Binding a cyanobacterial plasmid stabilization protein

A tryptophan sits on a strand of the target, a plasmid stabilization system protein from Cyanophyceae, in a site that mixes nonpolar side chains with arginines and lysines. The binder is a 68-residue miniprotein.

Target sequence: MSNKSQPISIYLTSRFKKDLSKLAKRFRSIRQDLAPLIDQLQGGETPGDLISGVKYQIFKVRLKNSDIQKGKSAGYRILYYVKKETKIVLWQSVISCEN

Starting binder: EPNININLKDYVPVDSKKSKDGTQTGYVARKDGKWYAAFADKGDEPYGAFEFKSRSKARRAIKKILED

Backbone model:
Amino acid sequence: MSNKSQPISIYLTSRFKKDLSKLAKRFRSIRQDLAPLIDQLQGGETPGDLISGVKYQIFKVRLKNSDIQKGKSAGYRILYYVKKETKIVLWQSVISCEN
Amino acid sequence: EPNININLKDYVPVDSKKSKDGTQTGYVARKDGKWYAAFADKGDEPYGAFEFKSRSKARRAIKKILED
């Protein structure tokens, strides 16, 4: 695996913390389901669909919701952006439509 | 966090799009000759504004961000 010269910093916006708190009341597994994404980001990966802005790379990635057992199409959407090469900001989390 | 609060005097909104469930609105807006995508929940202040190179890129970003 490639090594990085600088550590990855991951920050949560107030909006993301609010989203996470609301979703955690409905879905006990959300922090467990989020953990693989956090591991990927800390390892330097940027999963999801890219939406390039002038100063930001915005990514939209789907996560499964283990409480629903319908796979990623019925799970969460996580929006995060990269500012500078090593700063990642988790911006929003919403549930996808299901059933 | 995005550092821009939306102030109607500072921005000229030119387009908007609502999420499918109507709970979020994305705005294409112009400020100081630049194009932005800004977002707001129903009844709330905007919570993010991101600069894009063009009006059409801002609109496309709003569509991608708001779709399921």

Every structure here, and every gain, loss or tie in binding, is a computational estimate rather than a measurement.

The tryptophan is target W91, and binder F39, Y47, F50 and I65 all begin in contact with it. Each mutant is made from the best design so far, called the reference, and compared with it. The starting binder is the first reference. Mutations are always in the binder.

Binder Y47, on strand 4, lies against target R15, W91 and Q92 and hydrogen bonds to R15 and Q92. In the binder's tail, the E67 backbone bonds to target K60 and R77. Would Y47->M with E67->A be expected to raise or lower binding?

Result: Lower it sharply, the prediction says. No reliable bound arrangement emerges, so there are no new contacts to interpret, and neither mutation can be blamed alone.

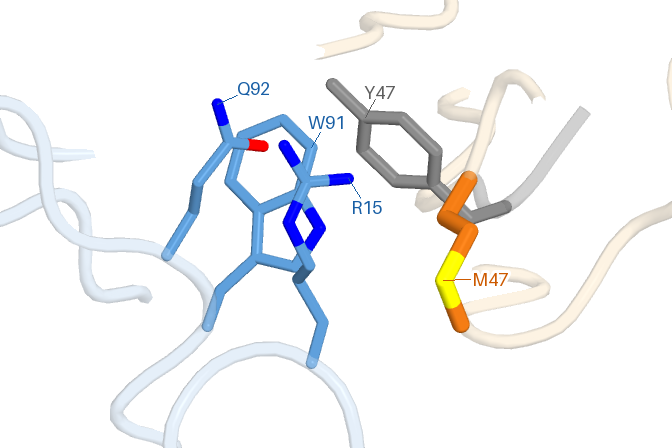
Y47->M beside target R15, W91 and Q92, with the old side chain gray, the new one orange and target residues blue. The close-ups each come from a single predicted structure, whose polar contacts are dashed; the text counts only contacts that most of the models share.

Take Y47->M alone, replacing the same ring beside target R15, W91 and Q92. Can I order it without worrying about losing binding?

Result: Yes, predicted binding holds steady. M47 makes no lasting target contact, and binder E67 loses its bond to target R77. The tyrosine seems dispensable in this setting, but a tie leaves the reference unchanged.

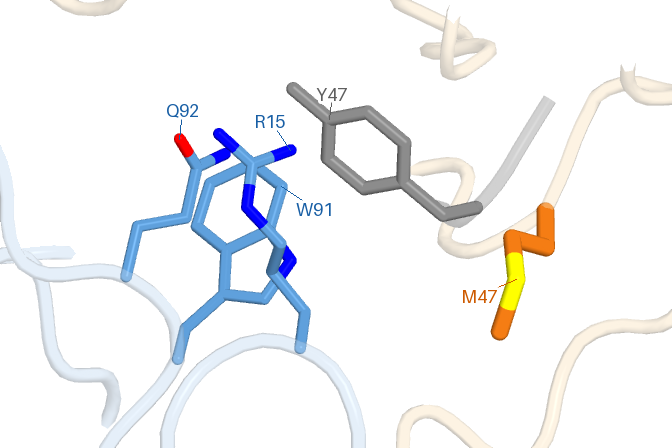
Y47->M alone, with target R15, W91 and Q92.

Binder D41, on strand 3, forms a salt bridge with target R15. Would ordering D41->W give me a better binder?

Result: No, the model expects an equivalent one. W41 rests against target R15, W91 and Q92, so new surface contact may offset the lost charge pair. Elsewhere, binder I4 replaces E1 against target T13.

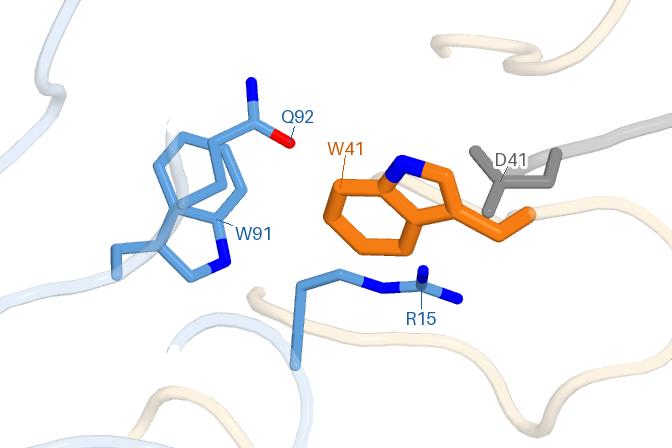
D41->W with target R15, W91 and Q92.

In the binder's loops, Q24 hydrogen bonds to target Q92, and F52 covers target I51, S52 and G53. True or false: the mutant with Q24->N and F52->E binds less tightly than the reference.

Result: True, and the predicted loss is large. N24 bonds to target R15, while E52 moves to target V54 and K55. The binder shifts, and its E51 loses the backbone pairing with target V54. A carboxylate is probably a poor substitute for a ring beside target I51, though Q24->N may share the blame.

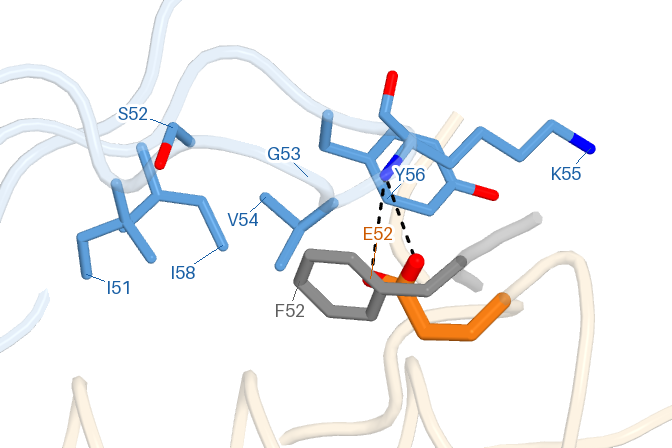
F52->E with target I51 through Y56 and I58.

Binder Y47 meets target R15, W91 and Q92, while binder F52 meets target I51 through G53. Should Y47->R with F52->I raise or lower binding?

Result: Lower it greatly, by the model's estimate. R47 only grazes target R15, Q92 and S93, and I52 keeps only target G53. The binder settles differently, parting its F39 from target W91 and its F50 from target Y81. Repulsion from target R15 and the loss of broad aromatic surfaces are both plausible causes.

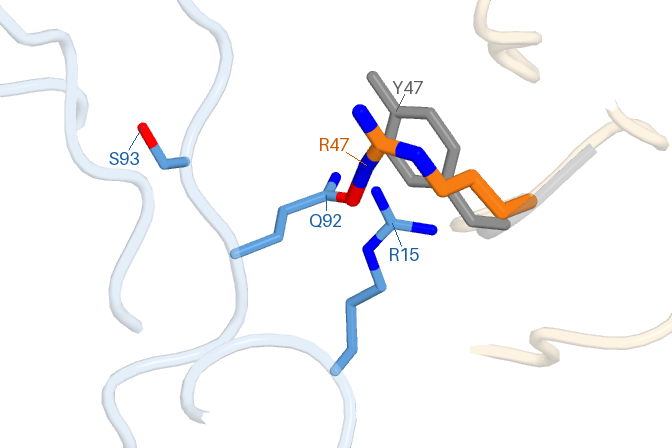
Y47->R with target R15, Q92 and S93, the old binder overlaid on the new pose.

Binder F50, on strand 4, nestles among target Y56, I58, Y81 and W91. On the binder's helix, the L66 backbone bonds to target R77. Can I order F50->L with L66->R and expect to keep binding?

Result: No, predicted binding drops steeply, and the binder's placement becomes uncertain. Leucine may underfill the aromatic pocket, or arginine may be unwelcome near target R77. This pair cannot separate those explanations.

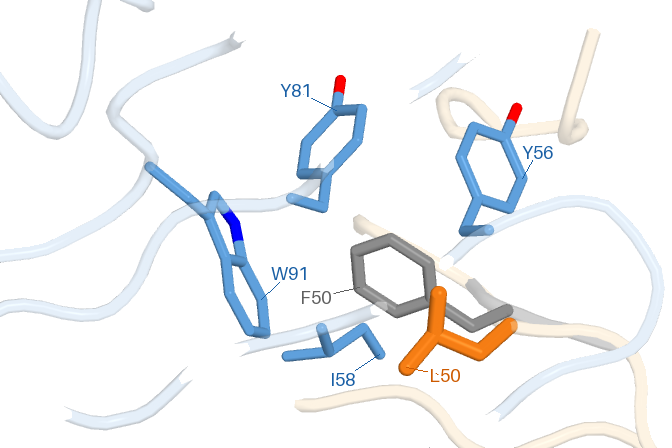
F50->L overlaid on the earlier pose, with target Y56, I58, Y81 and W91.

Binder F50 occupies that same pocket, and binder Q24 bonds to target Q92. Would Q24->Y with F50->Y give me a better binder?

Result: No, a far worse one is predicted. Y24 reaches target V94, while Y50 keeps target I58 and W91 but loses Y56 and Y81. In the shifted complex, binder I65 also leaves target W91. The pocket may have no room for a polar hydroxyl, although the bulk of Y24 could also move the binder.

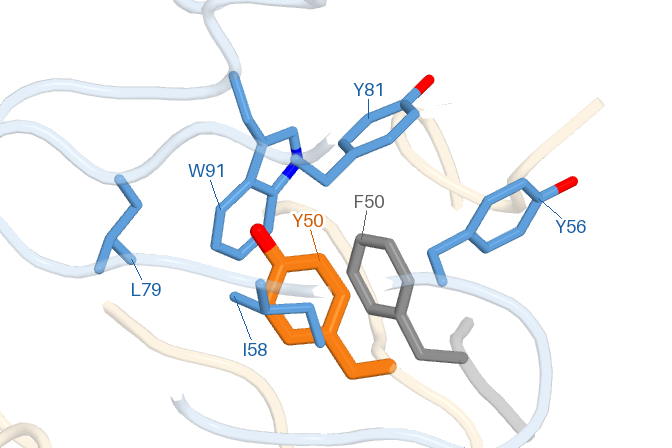
F50->Y with target Y56, I58, L79, Y81 and W91.

Binder E51, on strand 4, leans on target V54, and their backbones share a hydrogen bond. True or false: the E51->S mutant binds less tightly.

Result: True, computed binding is weaker. S51 hardly reaches target V54, and neighboring binder F52 loses target I51. Serine has the same backbone groups, so the longer side chain probably helps hold this stretch in position.

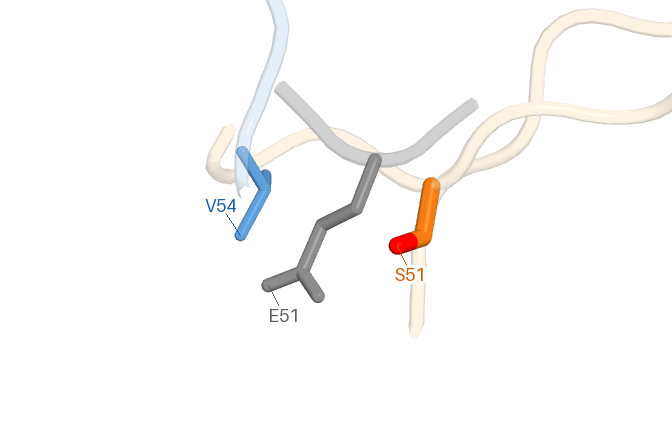
E51->S with target V54.

From the binder's helix, I65 contacts target I51, L79 and W91. The binder's E67 backbone bonds to target K60 and R77. Would I65->E with E67->S raise or lower binding?

Result: Lower it, by a wide predicted margin, with no dependable bound structure. Placing a charge in a nonpolar patch is the likeliest cost, but E67->S is not tested separately.

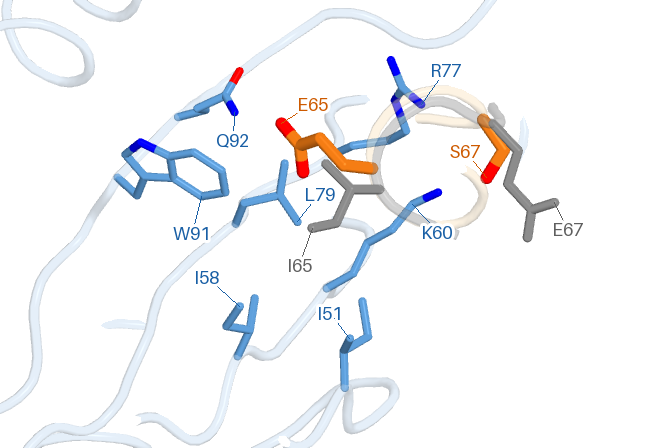
I65->E and E67->S overlaid on the earlier pose, with target I51, K60, R77, L79 and W91 among the residues drawn.

Binder A38, on strand 3, has no persistent contact with the target. Can I order A38->V without fear of losing binding?

Result: Yes, binding is expected to improve. V38 makes no lasting target contact either, but the backbone of binder Y47 gains a hydrogen bond to target W91. Valine favors strands and may steady the binder's sheet, an indirect effect the contacts cannot confirm. A38->V is carried forward in the new reference.

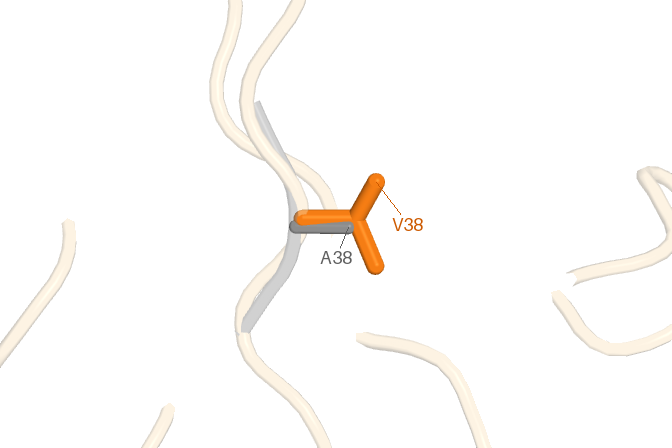
A38->V, with no target residue near enough to draw.

In this reference, the binder's terminal D68 forms a salt bridge with target R77, touches target S96 and C97, and bonds through its backbone to target R62. Would D68->N give me a better binder?

Result: No, predicted binding is about equal. N68 keeps the R62 bond and hydrogen bonds to R77, though it leaves S96 and C97. A neutral polar group apparently serves as well as the charged one.

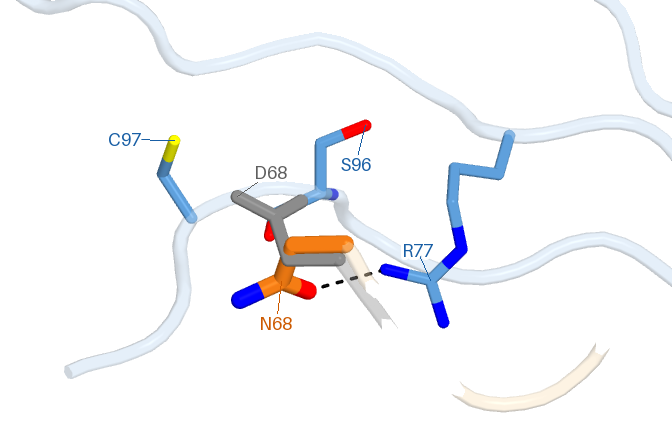
D68->N with target R77, S96 and C97.

Binder E67 still offers its backbone to target K60 and R77. True or false: adding only E67->A to the reference weakens binding.

Result: False; modelled binding is roughly equal. A67 keeps the K60 bond and loses the one to R77, suggesting that the glutamate side chain adds little. The earlier large loss with Y47->M may require both mutations together, though that mutant also lacks V38.

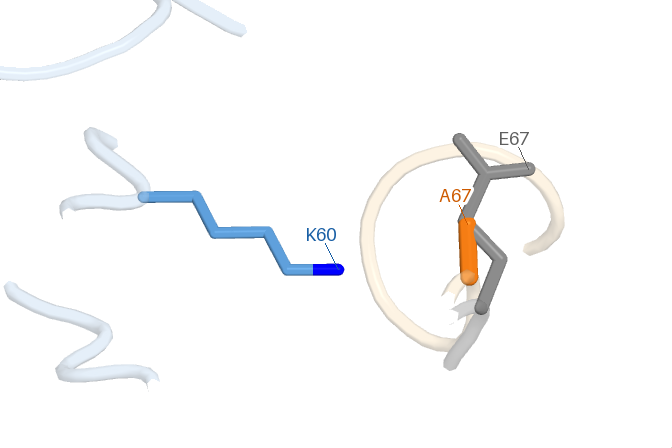
E67->A with target K60.

With V38 in place, binder Y47 rests on target R15 and W91, its backbone bonded to W91. Would Y47->M be expected to raise or lower binding here?

Result: Lower it, according to the model. M47 retains those contacts and adds target Q92, so the contacts do not explain the loss. The same mutation is neutral in the starting binder, which suggests that the ring's value depends on its surroundings.

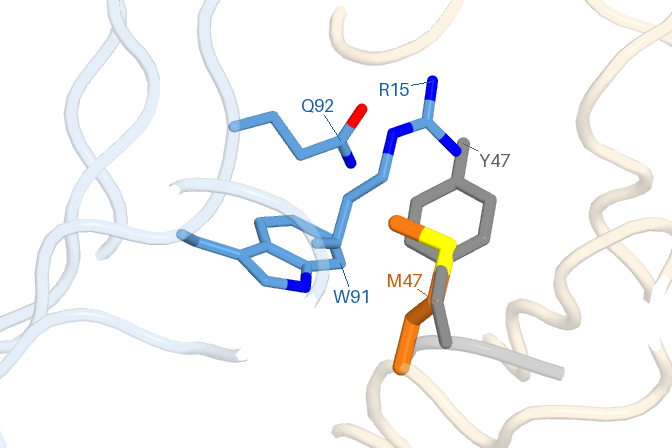
Y47->M in the V38 binder, with target R15, W91 and Q92.

Binder G43 sits in a loop with no regular target partner, while the binder's E67 backbone bonds to target K60 and R77. Can I order G43->N with E67->R without losing binding?

Result: Yes, predicted binding improves. N43 finds no steady partner, R67 keeps only the K60 bond, and the binder's I65 backbone now bonds to target K60 too. Binder Q24 loses its bond to target Q92, and binder D41 its salt bridge with target R15. The helix end may sit better, but neither mutation can take sole credit. Both join A38->V in the reference.

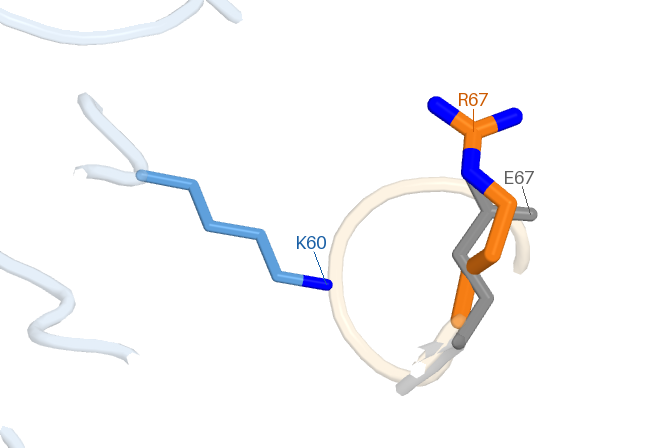
E67->R with target K60.

Binder loop residues P2 and D21 lightly brush target Y81 and C97, respectively. Would ordering P2->Q with D21->V give me a better binder?

Result: No, a worse one is predicted. Neither new residue holds a target contact, yet binder Q24 bonds to target Q92 again and binder D68 gains a salt bridge with target R77. The contacts leave the drop unexplained; altered loop shape is one possibility.

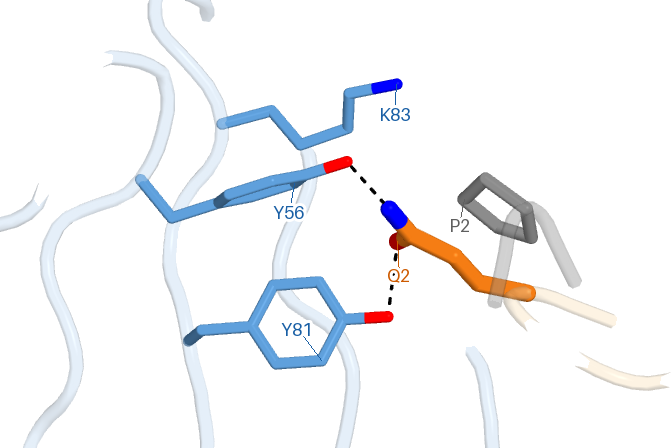
P2->Q with target Y56, Y81 and K83.

Binder F39, on strand 3, touches target W91. Binder I65 now contacts target I51, I58, L79 and W91, with a backbone bond to K60. True or false: F39->M with I65->L binds less tightly than the reference.

Result: True, predicted binding falls. M39 still meets target W91, but L65 loses target I58 and L79 while keeping its other partners. Isoleucine's branching probably fits this patch better, although losing the F39 ring may also matter.

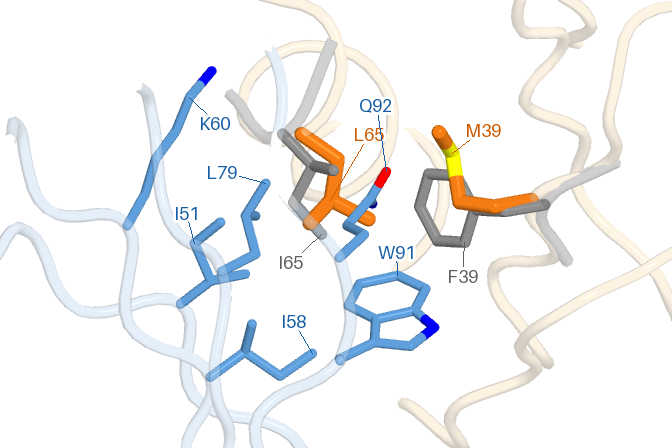
I65->L and F39->M with target I51, I58, K60, L79, W91 and Q92.

Binder I4, in a loop, only skims target T13, and binder D41 now only skims target R15. Should I4->F with D41->T raise or lower binding?

Result: Neither; binding is expected to stay about the same. F4 has no stable partner, T41 remains at the fringe of target R15, and binder K20 picks up target C97. Both mutated positions seem peripheral here, and the reference stands.

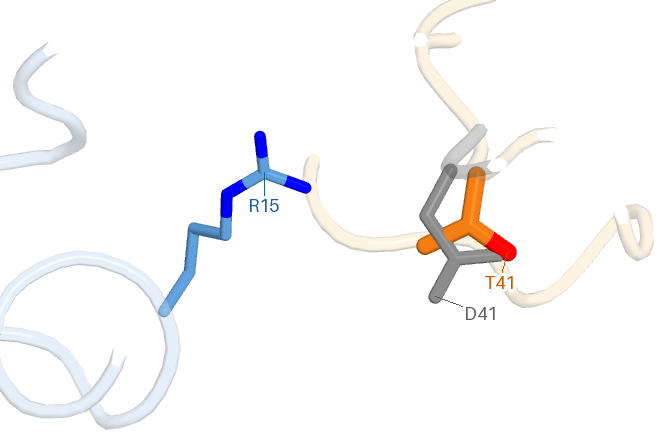
D41->T with target R15.

The best design of the series carries A38->V, G43->N and E67->R. It is predicted to bind far better than the start, and its interface is modelled with confidence.

Final binder: EPNININLKDYVPVDSKKSKDGTQTGYVARKDGKWYAVFADKNDEPYGAFEFKSRSKARRAIKKILRD

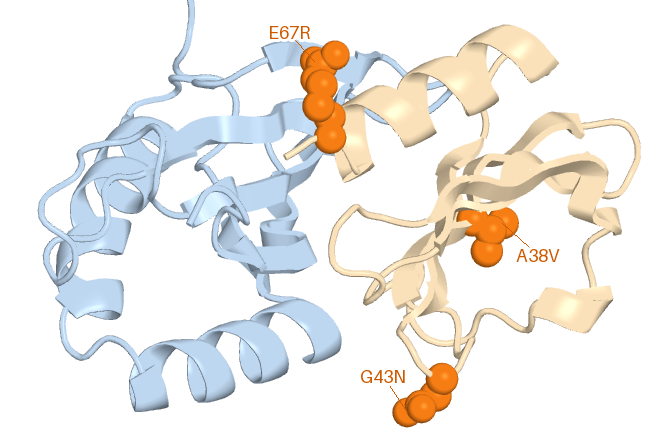
The final complex, with the target pale blue, the binder pale orange and side chains that differ from the start as orange spheres.

For this target, the predictions favor a closely fitted nonpolar cluster around W91. In the binder, that means phenylalanine at 50 for the pocket of target Y56, I58, Y81 and W91, isoleucine at 65 for target I51, I58, L79 and W91, and aromatic rings at 39 and 47. Beside the cluster, binder E51 pairs with target V54 and does better than serine, while binder F52 covers target I51 through G53. The evidence for positions 39, 50, 52 and 65 comes from paired mutations, so those preferences are inferred.

The predictions also favor valine at binder position 38, and N43 together with R67, although none of these side chains makes a steady target contact. Binder K64, I65 and R67 engage target K60 through their backbones, and binder positions 41, 67 and 68 can each give up an acidic side chain. The changes to avoid, on this evidence, are charges at binder positions 47, 52 and 65, a short side chain at 51, and even mild alterations of shape at 50 and 65.